Side-chain choices in a minibinder for a Bartonella adenylyltransferase

The starting design is a helical minibinder of 77 residues that lays its second and third helices against a probable nicotinate-nucleotide adenylyltransferase from Bartonella.

Target sequence: MPHIERSSIVGLFGGSFNPPHAGHLFVAKTAIRRLRLDQLWWMVTPGNPLKDCTQLPSIHERMQLSFELVDHPKIRITGFEKEIGSTISVETITHILAHYRGVHFVWVIGADTLATFHYWRRWRDIMSMLPIAIVDRPSLRTPALSSPVARTYRYFRLDERKSALLPFMSPPAWTYLHGPLFFQTSTQFRLKENNFS

Starting binder sequence: SLREELRRIGDRIEGYARRIFRAVEEGRRDEAFRLFKRMQELYIEAKEKARDNRELIEDFARRYSELSRRVKAALAQ

Co-folded model of the target and the binder:
């Protein structure tokens, strides 16, 4: 697990990263900038044990691909190998929070993840454990803000203009960081079709 | 001083919290959420004033963290 000083502000960005791509990097960089993070942990997961155990490249291979993509001094690429068989989940977040007392963690997810977050095991528990930042991706047209999660927790949403305060908010607390592309209005944004698949 | 400003804001936050708990107990949920909006604005104001002093923003957050969790839990019932 990464070493970090107390009082640091750390973003947790988990994914299979298979392969890591520009959309993942966009989410990470946006979170670092808007939340004023000291570090972002790019957390390569073991994979889905029910679906792709035999075809998914190893954590080390996907970390290597991530190292090749990521050139940012605040991004720490890491794998949680001793948690092989578990997804980034309540157990992973619990372990991190218990091990790193005095660190301000924010769970960072893409807007596509928010749209389906209510299907995640114990998603309400995650909402109560740490602040969550959602990053809208330039090409994403997902109605994430009408999702069950966004509606259930509407009173605990932090205005994105104050997003740098999110790491210090008591959960539940979340913010939605709009990108330069908004639904139906962003025609000038030059996204390659293969950037966010 | 900034420390004195933060203390005064904190006292107001505590006042709003007591009013929120009372409103929830008495079934006045619309009032409770209106009071919560005001309490949250004060919490954000304090943190904005302290944003350039990591130690002060952490101290403020730590001092009112449990109260904030209790208020949010009461509103979620």

Helix 2 runs along the target from Tyr155 to Met169. Helix 3 reaches from the target's Ser7 and His104, past Phe168, to the loop carrying Ser170 and Pro172. All structures here are models, and their effects on binding are computed, not measured. Each mutant is compared with the reference, the best design up to that point.

1. Problem: Imagine a binder that differs from the start only by Ala61→Leu, in helix 3. How would its affinity compare? Solution: Predicted affinity is much lower. Alanine grazes the target's Phe168, whereas leucine only brushes His104, and the salt bridge from binder Glu48 to target Lys162 is among the contacts lost elsewhere. The extra bulk may shift how the binder sits.

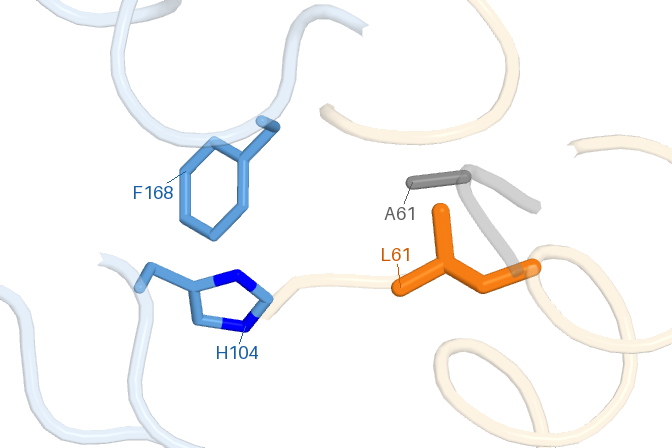
Ala61→Leu, with the old side chain in gray, the new one in orange, and target His104 and Phe168 in blue. Dashes in these pictures mark polar contacts in a single prediction; the text follows the consensus of the predictions, so the two can differ.

2. Problem: If helix 2 carried Phe36→Trp, would binding get stronger? Solution: No, it is predicted to weaken sharply. Tryptophan still rests against the target's Phe156 and adds a hydrogen bond to the Tyr155 backbone, while binder Arg69 leaves target Pro171. These contacts do not readily explain so large a drop.

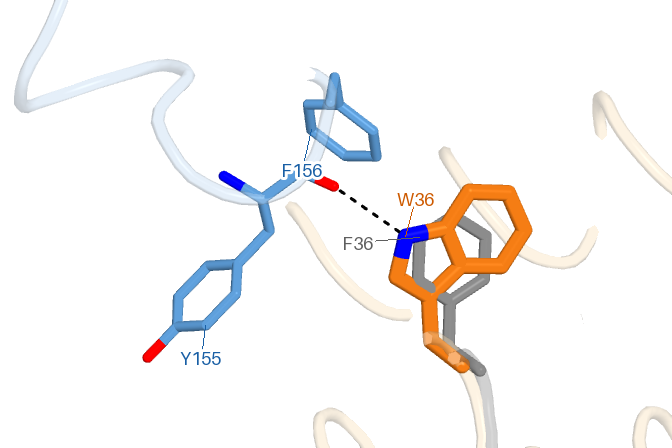
Phe36→Trp beside target Tyr155 and Phe156.

3. Problem: Would the design bind better or worse after Ile57→Glu, in helix 3? Solution: Far worse, by prediction. Isoleucine lies against the target's Phe168, and the mutant cannot be placed reliably. A charged carboxylate is probably a poor substitute for hydrocarbon beside that ring.

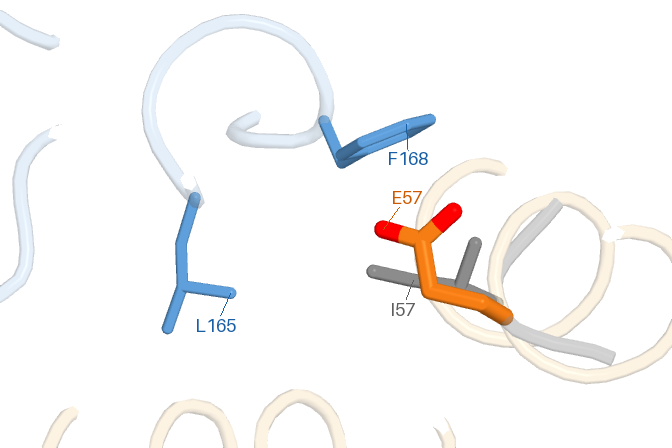
Ile57→Glu, laid onto the reference pose, near target Leu165 and Phe168.

4. Problem: Is binding lower or higher after Arg51→Tyr, in helix 2? Solution: Predicted binding is higher, and this mutant becomes the reference. Arginine has no stable partner, but tyrosine settles against the target's Arg36, Ala164, Leu165 and Phe168. Covering this largely nonpolar patch seems to outweigh the loss of the salt bridge between binder Arg54 and target Asp38.

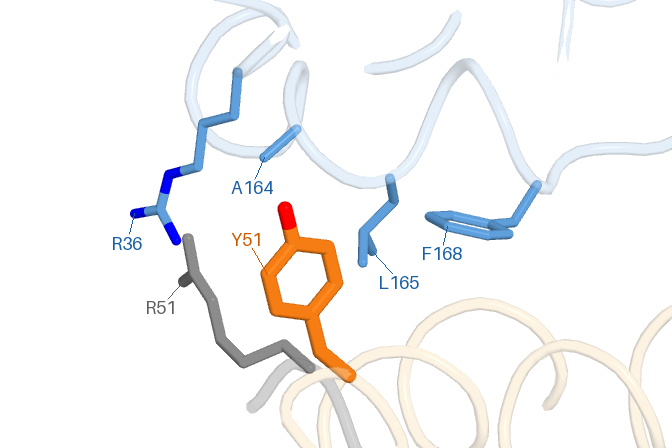
Arg51→Tyr with target Arg36, Ala164, Leu165 and Phe168.

5. Problem: In which direction does Tyr51→His push binding? Solution: Steeply downward in the prediction, so tyrosine stays. Histidine holds none of tyrosine's contacts, and the return of the binder's Arg54 salt bridge does not compensate. Its ring is probably too small or too polar for this patch.

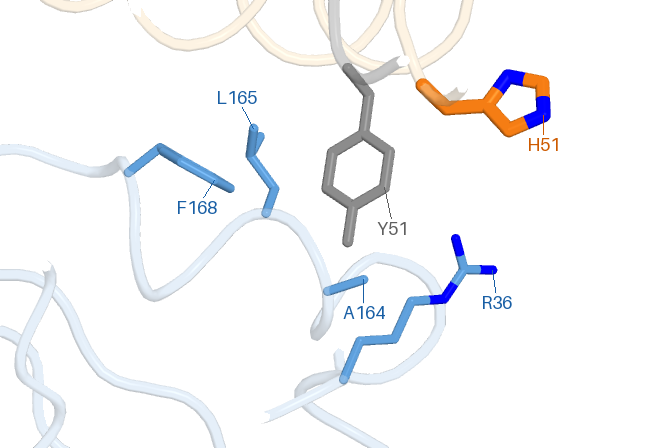
Tyr51→His with target Arg36, Ala164, Leu165 and Phe168.

6. Problem: Will Lys72→Arg, in helix 3, let the binder engage the target more strongly? Solution: No, less strongly, as modelled. Both residues lean on the target's Phe156 and Pro172 and hydrogen-bond to the backbone at Ser170 and Pro172. The cost may lie elsewhere: binder Tyr51 loses target Arg36, and binder Arg69 loses both target Pro171 and a hydrogen bond to the Ser128 backbone.

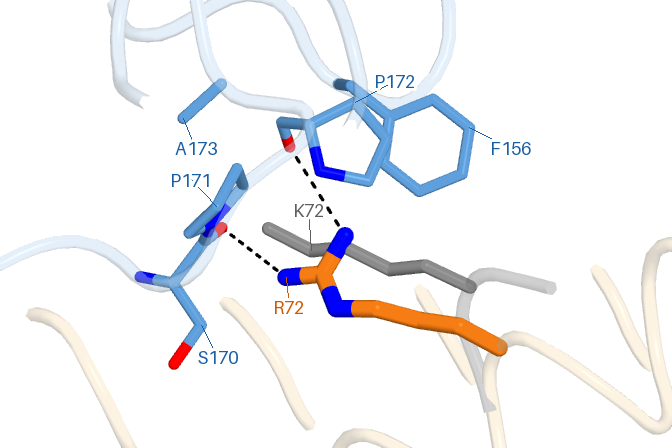
Lys72→Arg beside target Phe156, Ser170 and Pro172.

7. Problem: Suppose the only change from the reference is Glu58→Thr, in helix 3. How would affinity compare? Solution: Predicted affinity is comparable, and glutamate stays. Glutamate touches and hydrogen-bonds to the target's Ser7 and His104, while the shorter threonine reaches only His104. Gains elsewhere, including the salt bridge from binder Arg54 to target Asp38, may make up the difference.

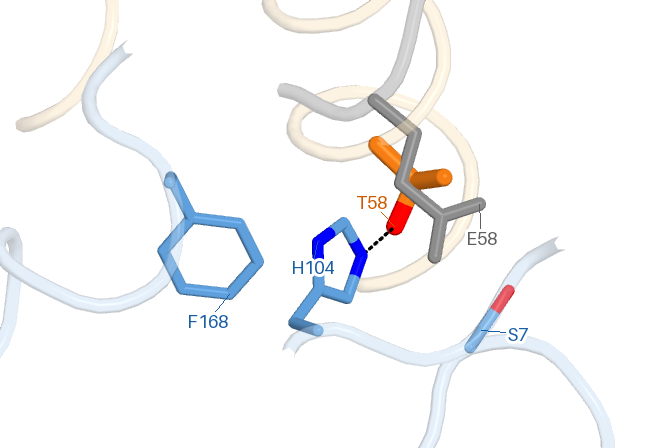
Glu58→Thr near target Ser7, His104 and Phe168.

8. Problem: With Ser68→Glu in helix 3, would binding get stronger? Solution: No, it is expected to stay about the same, and the reference stands. Serine scarcely reaches the target's Ser170, whereas glutamate rests against it and forms a hydrogen bond. That bond may only repay the cost of taking the polar groups away from water.

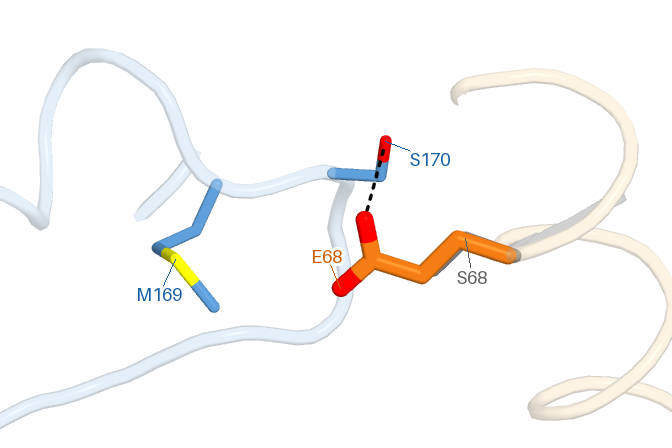
Ser68→Glu beside target Met169 and Ser170.

9. Problem: Would the binder do better or worse with Glu58→Arg? Solution: Much worse, according to the model. Arginine still touches the target's Ser7 but makes neither hydrogen bond and loses His104 entirely, while binder Glu48 comes off target Leu165. Since threonine keeps His104 and is tolerated, that contact may be the important one, although the reversed charge could also contribute.

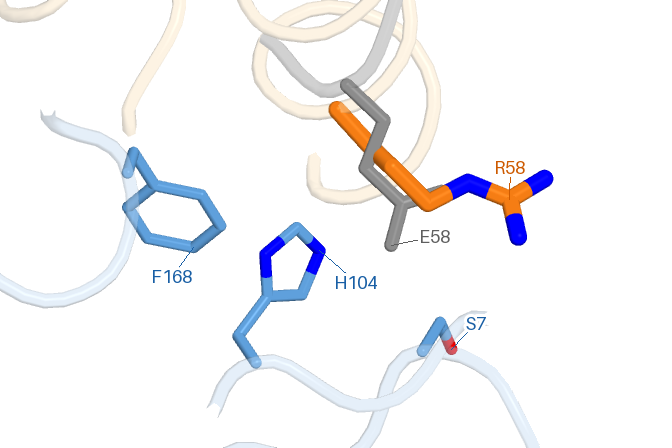
Glu58→Arg near target Ser7, His104 and Phe168.

10. Problem: Is binding lower or higher after Ile57→Val? Solution: Neither; the prediction is essentially the same, so isoleucine remains. Valine is one carbon smaller but still meets the target's Phe168, apparently with enough nonpolar surface to do the same job.

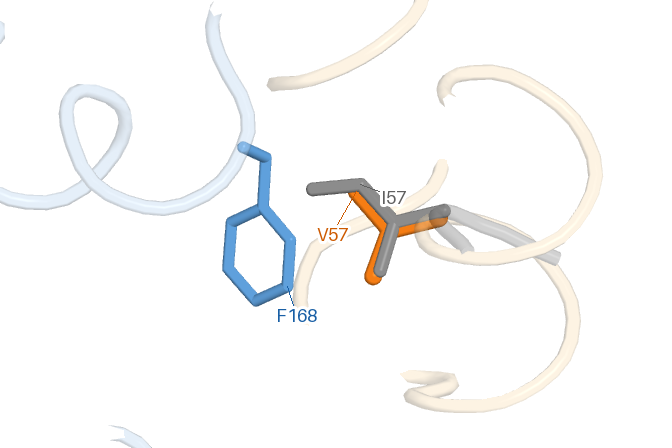
Ile57→Val beside target Phe168.

11. Problem: Which way does Ile44→Ser, in helix 2, move binding? Solution: Predicted binding falls a long way. Isoleucine sits against the target's Leu158 and Lys162, and with serine no dependable bound arrangement emerges. A small hydroxyl side chain presumably cannot cover leucine and the hydrocarbon stem of lysine as isoleucine does.

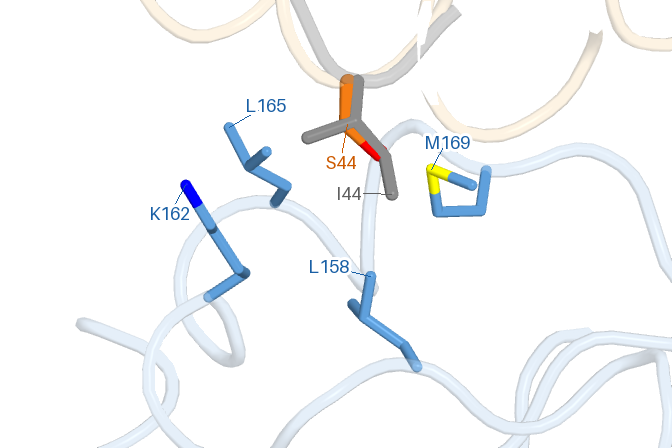
Ile44→Ser, laid onto the reference pose, with target Leu158, Lys162, Leu165 and Met169.

12. Problem: Will Ile57→Leu give a stronger hold on the target? Solution: No, the computed hold is about as strong, and the reference is unchanged. Leucine keeps the contact with target Phe168, while target Ser7 gains a hydrogen bond from binder Arg54 and loses packing with binder Glu58. Taken with valine and glutamate, this suggests that nonpolar character matters more here than exact shape.

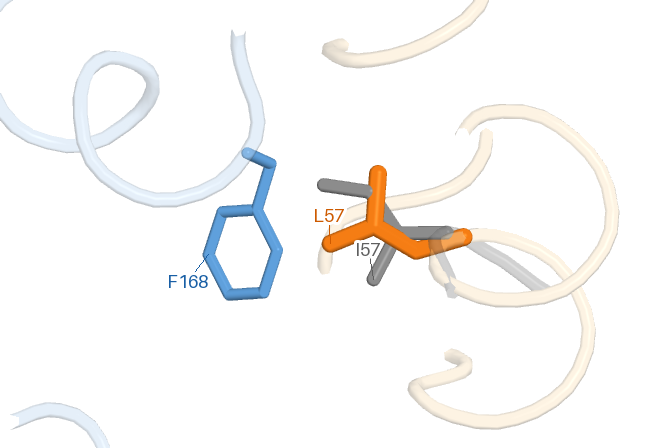
Ile57→Leu beside target Phe168.

13. Problem: Picture the reference with Lys72→Gly alone. How would its affinity compare? Solution: Modelled affinity is far lower. Glycine only skims the target's Phe156 and Pro172, and the hydrogen bonds to the loop backbone disappear. Binder Lys47 and Glu48 also lose packing, so removing this side chain may loosen the neighbouring helix's grip as well.

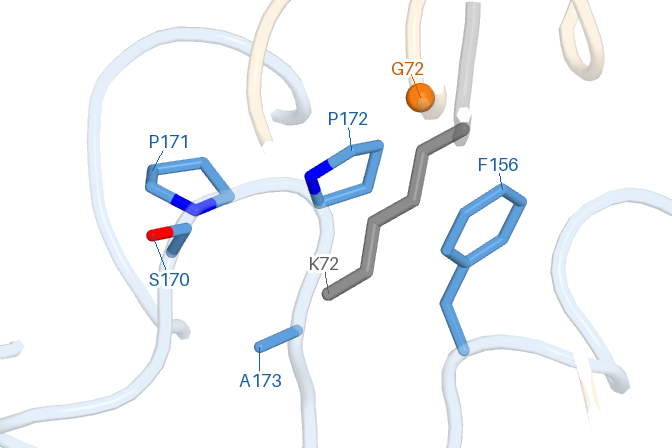
Lys72→Gly with target Phe156, Ser170 and Pro172.

14. Problem: If the binder carried Lys72→Leu, would binding strengthen? Solution: No, it is expected to weaken greatly. The mutant's position on the target is uncertain, so its contacts cannot be read. Leucine offers hydrocarbon, but it lacks lysine's reach and the amino group that can bond to the target's backbone, which is a plausible cause.

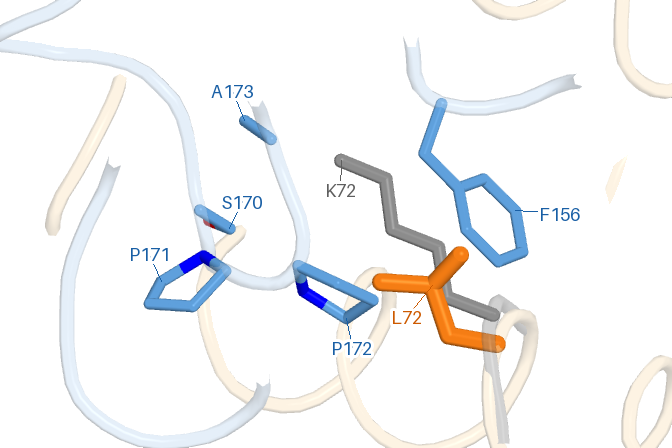
Lys72→Leu near target Phe156, Ser170 and Pro172.

15. Problem: Does the design bind better or worse after Ser68→Asn? Solution: Worse, the prediction says. Asparagine turns serine's faint contact with target Ser170 into a hydrogen bond, as glutamate does. However, binder Arg69 loses target Ser128 and Pro171, and binder Glu58 no longer nestles against target Ser7. These losses may explain why asparagine is costly where glutamate is neutral.

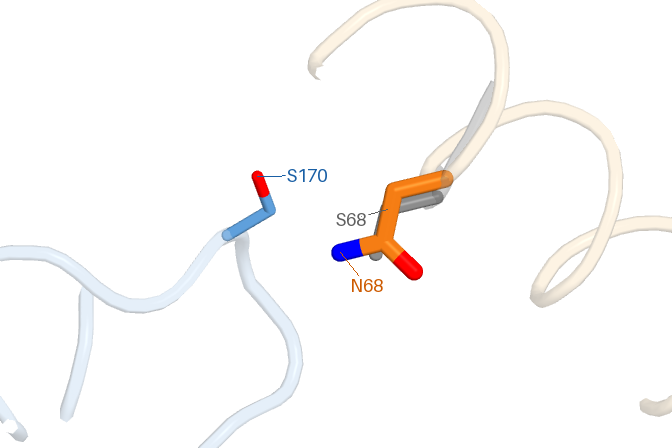
Ser68→Asn beside target Ser170.

16. Problem: Does Lys72→Ile leave binding lower or higher? Solution: Predicted binding is much lower. Lysine's contacts with the target's Phe156, Ser170 and Pro172 give way to a complex that cannot be modelled with confidence. As with leucine, a side chain unable to donate hydrogen bonds seems ill suited to this loop.

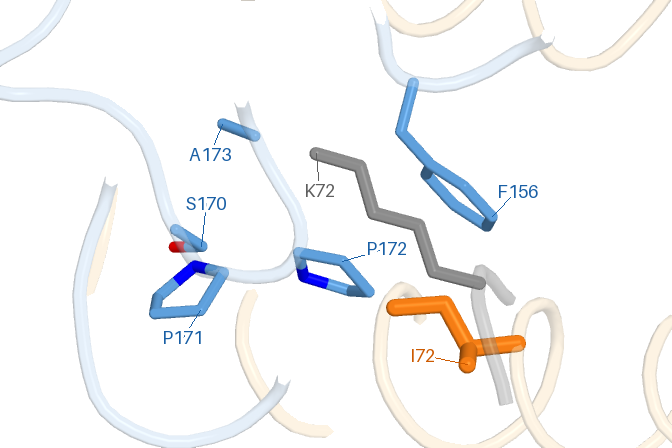
Lys72→Ile with target Phe156, Ser170 and Pro172.

17. Problem: In which direction does Ala73→Glu, in helix 3, push binding? Solution: Nowhere; the prediction stays put, and alanine is kept. Neither residue makes lasting contact with the target, which probably explains the tolerance. Binder Arg69 loses its hydrogen bond to the target's Ser128 backbone without evident cost.

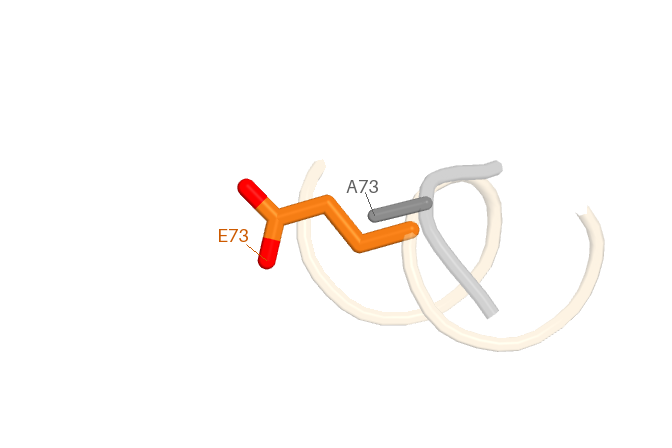
Ala73→Glu, with no target residue close enough to be drawn.

18. Problem: Will Lys47→Leu, in helix 2, let the binder engage the target more strongly? Solution: Yes, more strongly by prediction, and this mutant becomes the reference. Lysine lies along the target's Leu165 and Met169 and hydrogen-bonds to the Phe168 backbone, whereas leucine presses against Leu165 and Phe168. Binder Tyr43 and Ile44 pick up target Met169, and binder Ser68 bonds to target Ser170. In exchange, packing is lost between binder Glu48 and target Lys162, and between binder Tyr51 and target Phe168. A closer nonpolar fit appears to be worth more than what is given up.

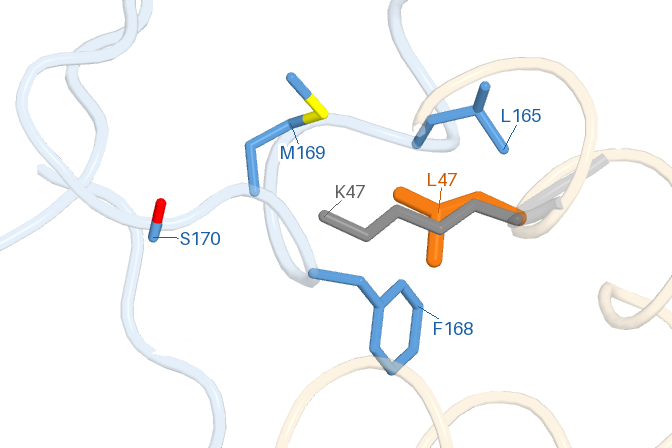
Lys47→Leu with target Leu165, Phe168, Met169 and Ser170.

The best design overall carries Arg51→Tyr and Lys47→Leu. It is predicted to bind far better than the start, and its interface is modelled with confidence.

Final binder sequence: SLREELRRIGDRIEGYARRIFRAVEEGRRDEAFRLFKRMQELYIEALEKAYDNRELIEDFARRYSELSRRVKAALAQ

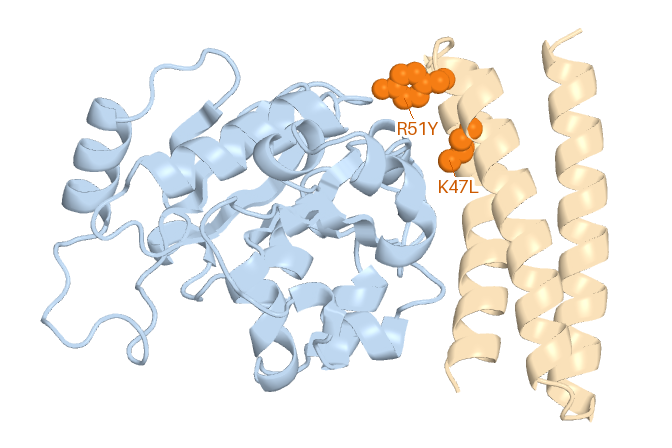
The whole final complex, with the target in pale blue, the binder in pale orange, and binder Leu47 and Tyr51 as orange spheres.

What, then, does this target want? The predictions favor nonpolar cover for its surface from Leu158 to Met169. The binder supplies this with Ile44, Leu47, the large ring of Tyr51 and an aliphatic residue at position 57, where isoleucine, valine and leucine serve about equally.

Around that core, they favor particular polar partners: lysine at binder position 72 for the target's backbone at Ser170 and Pro172, and glutamate or threonine at position 58 for the target's His104. They also favor keeping the binder's Phe36 and Ala61 over the bulkier replacements tried.

The binder changes to avoid, by these predictions, are serine at 44, histidine at 51, glutamate at 57, arginine at 58, asparagine at 68, and glycine, leucine, isoleucine or even arginine at 72. As positions 36 and 68 show, an added hydrogen bond does not by itself promise stronger predicted binding.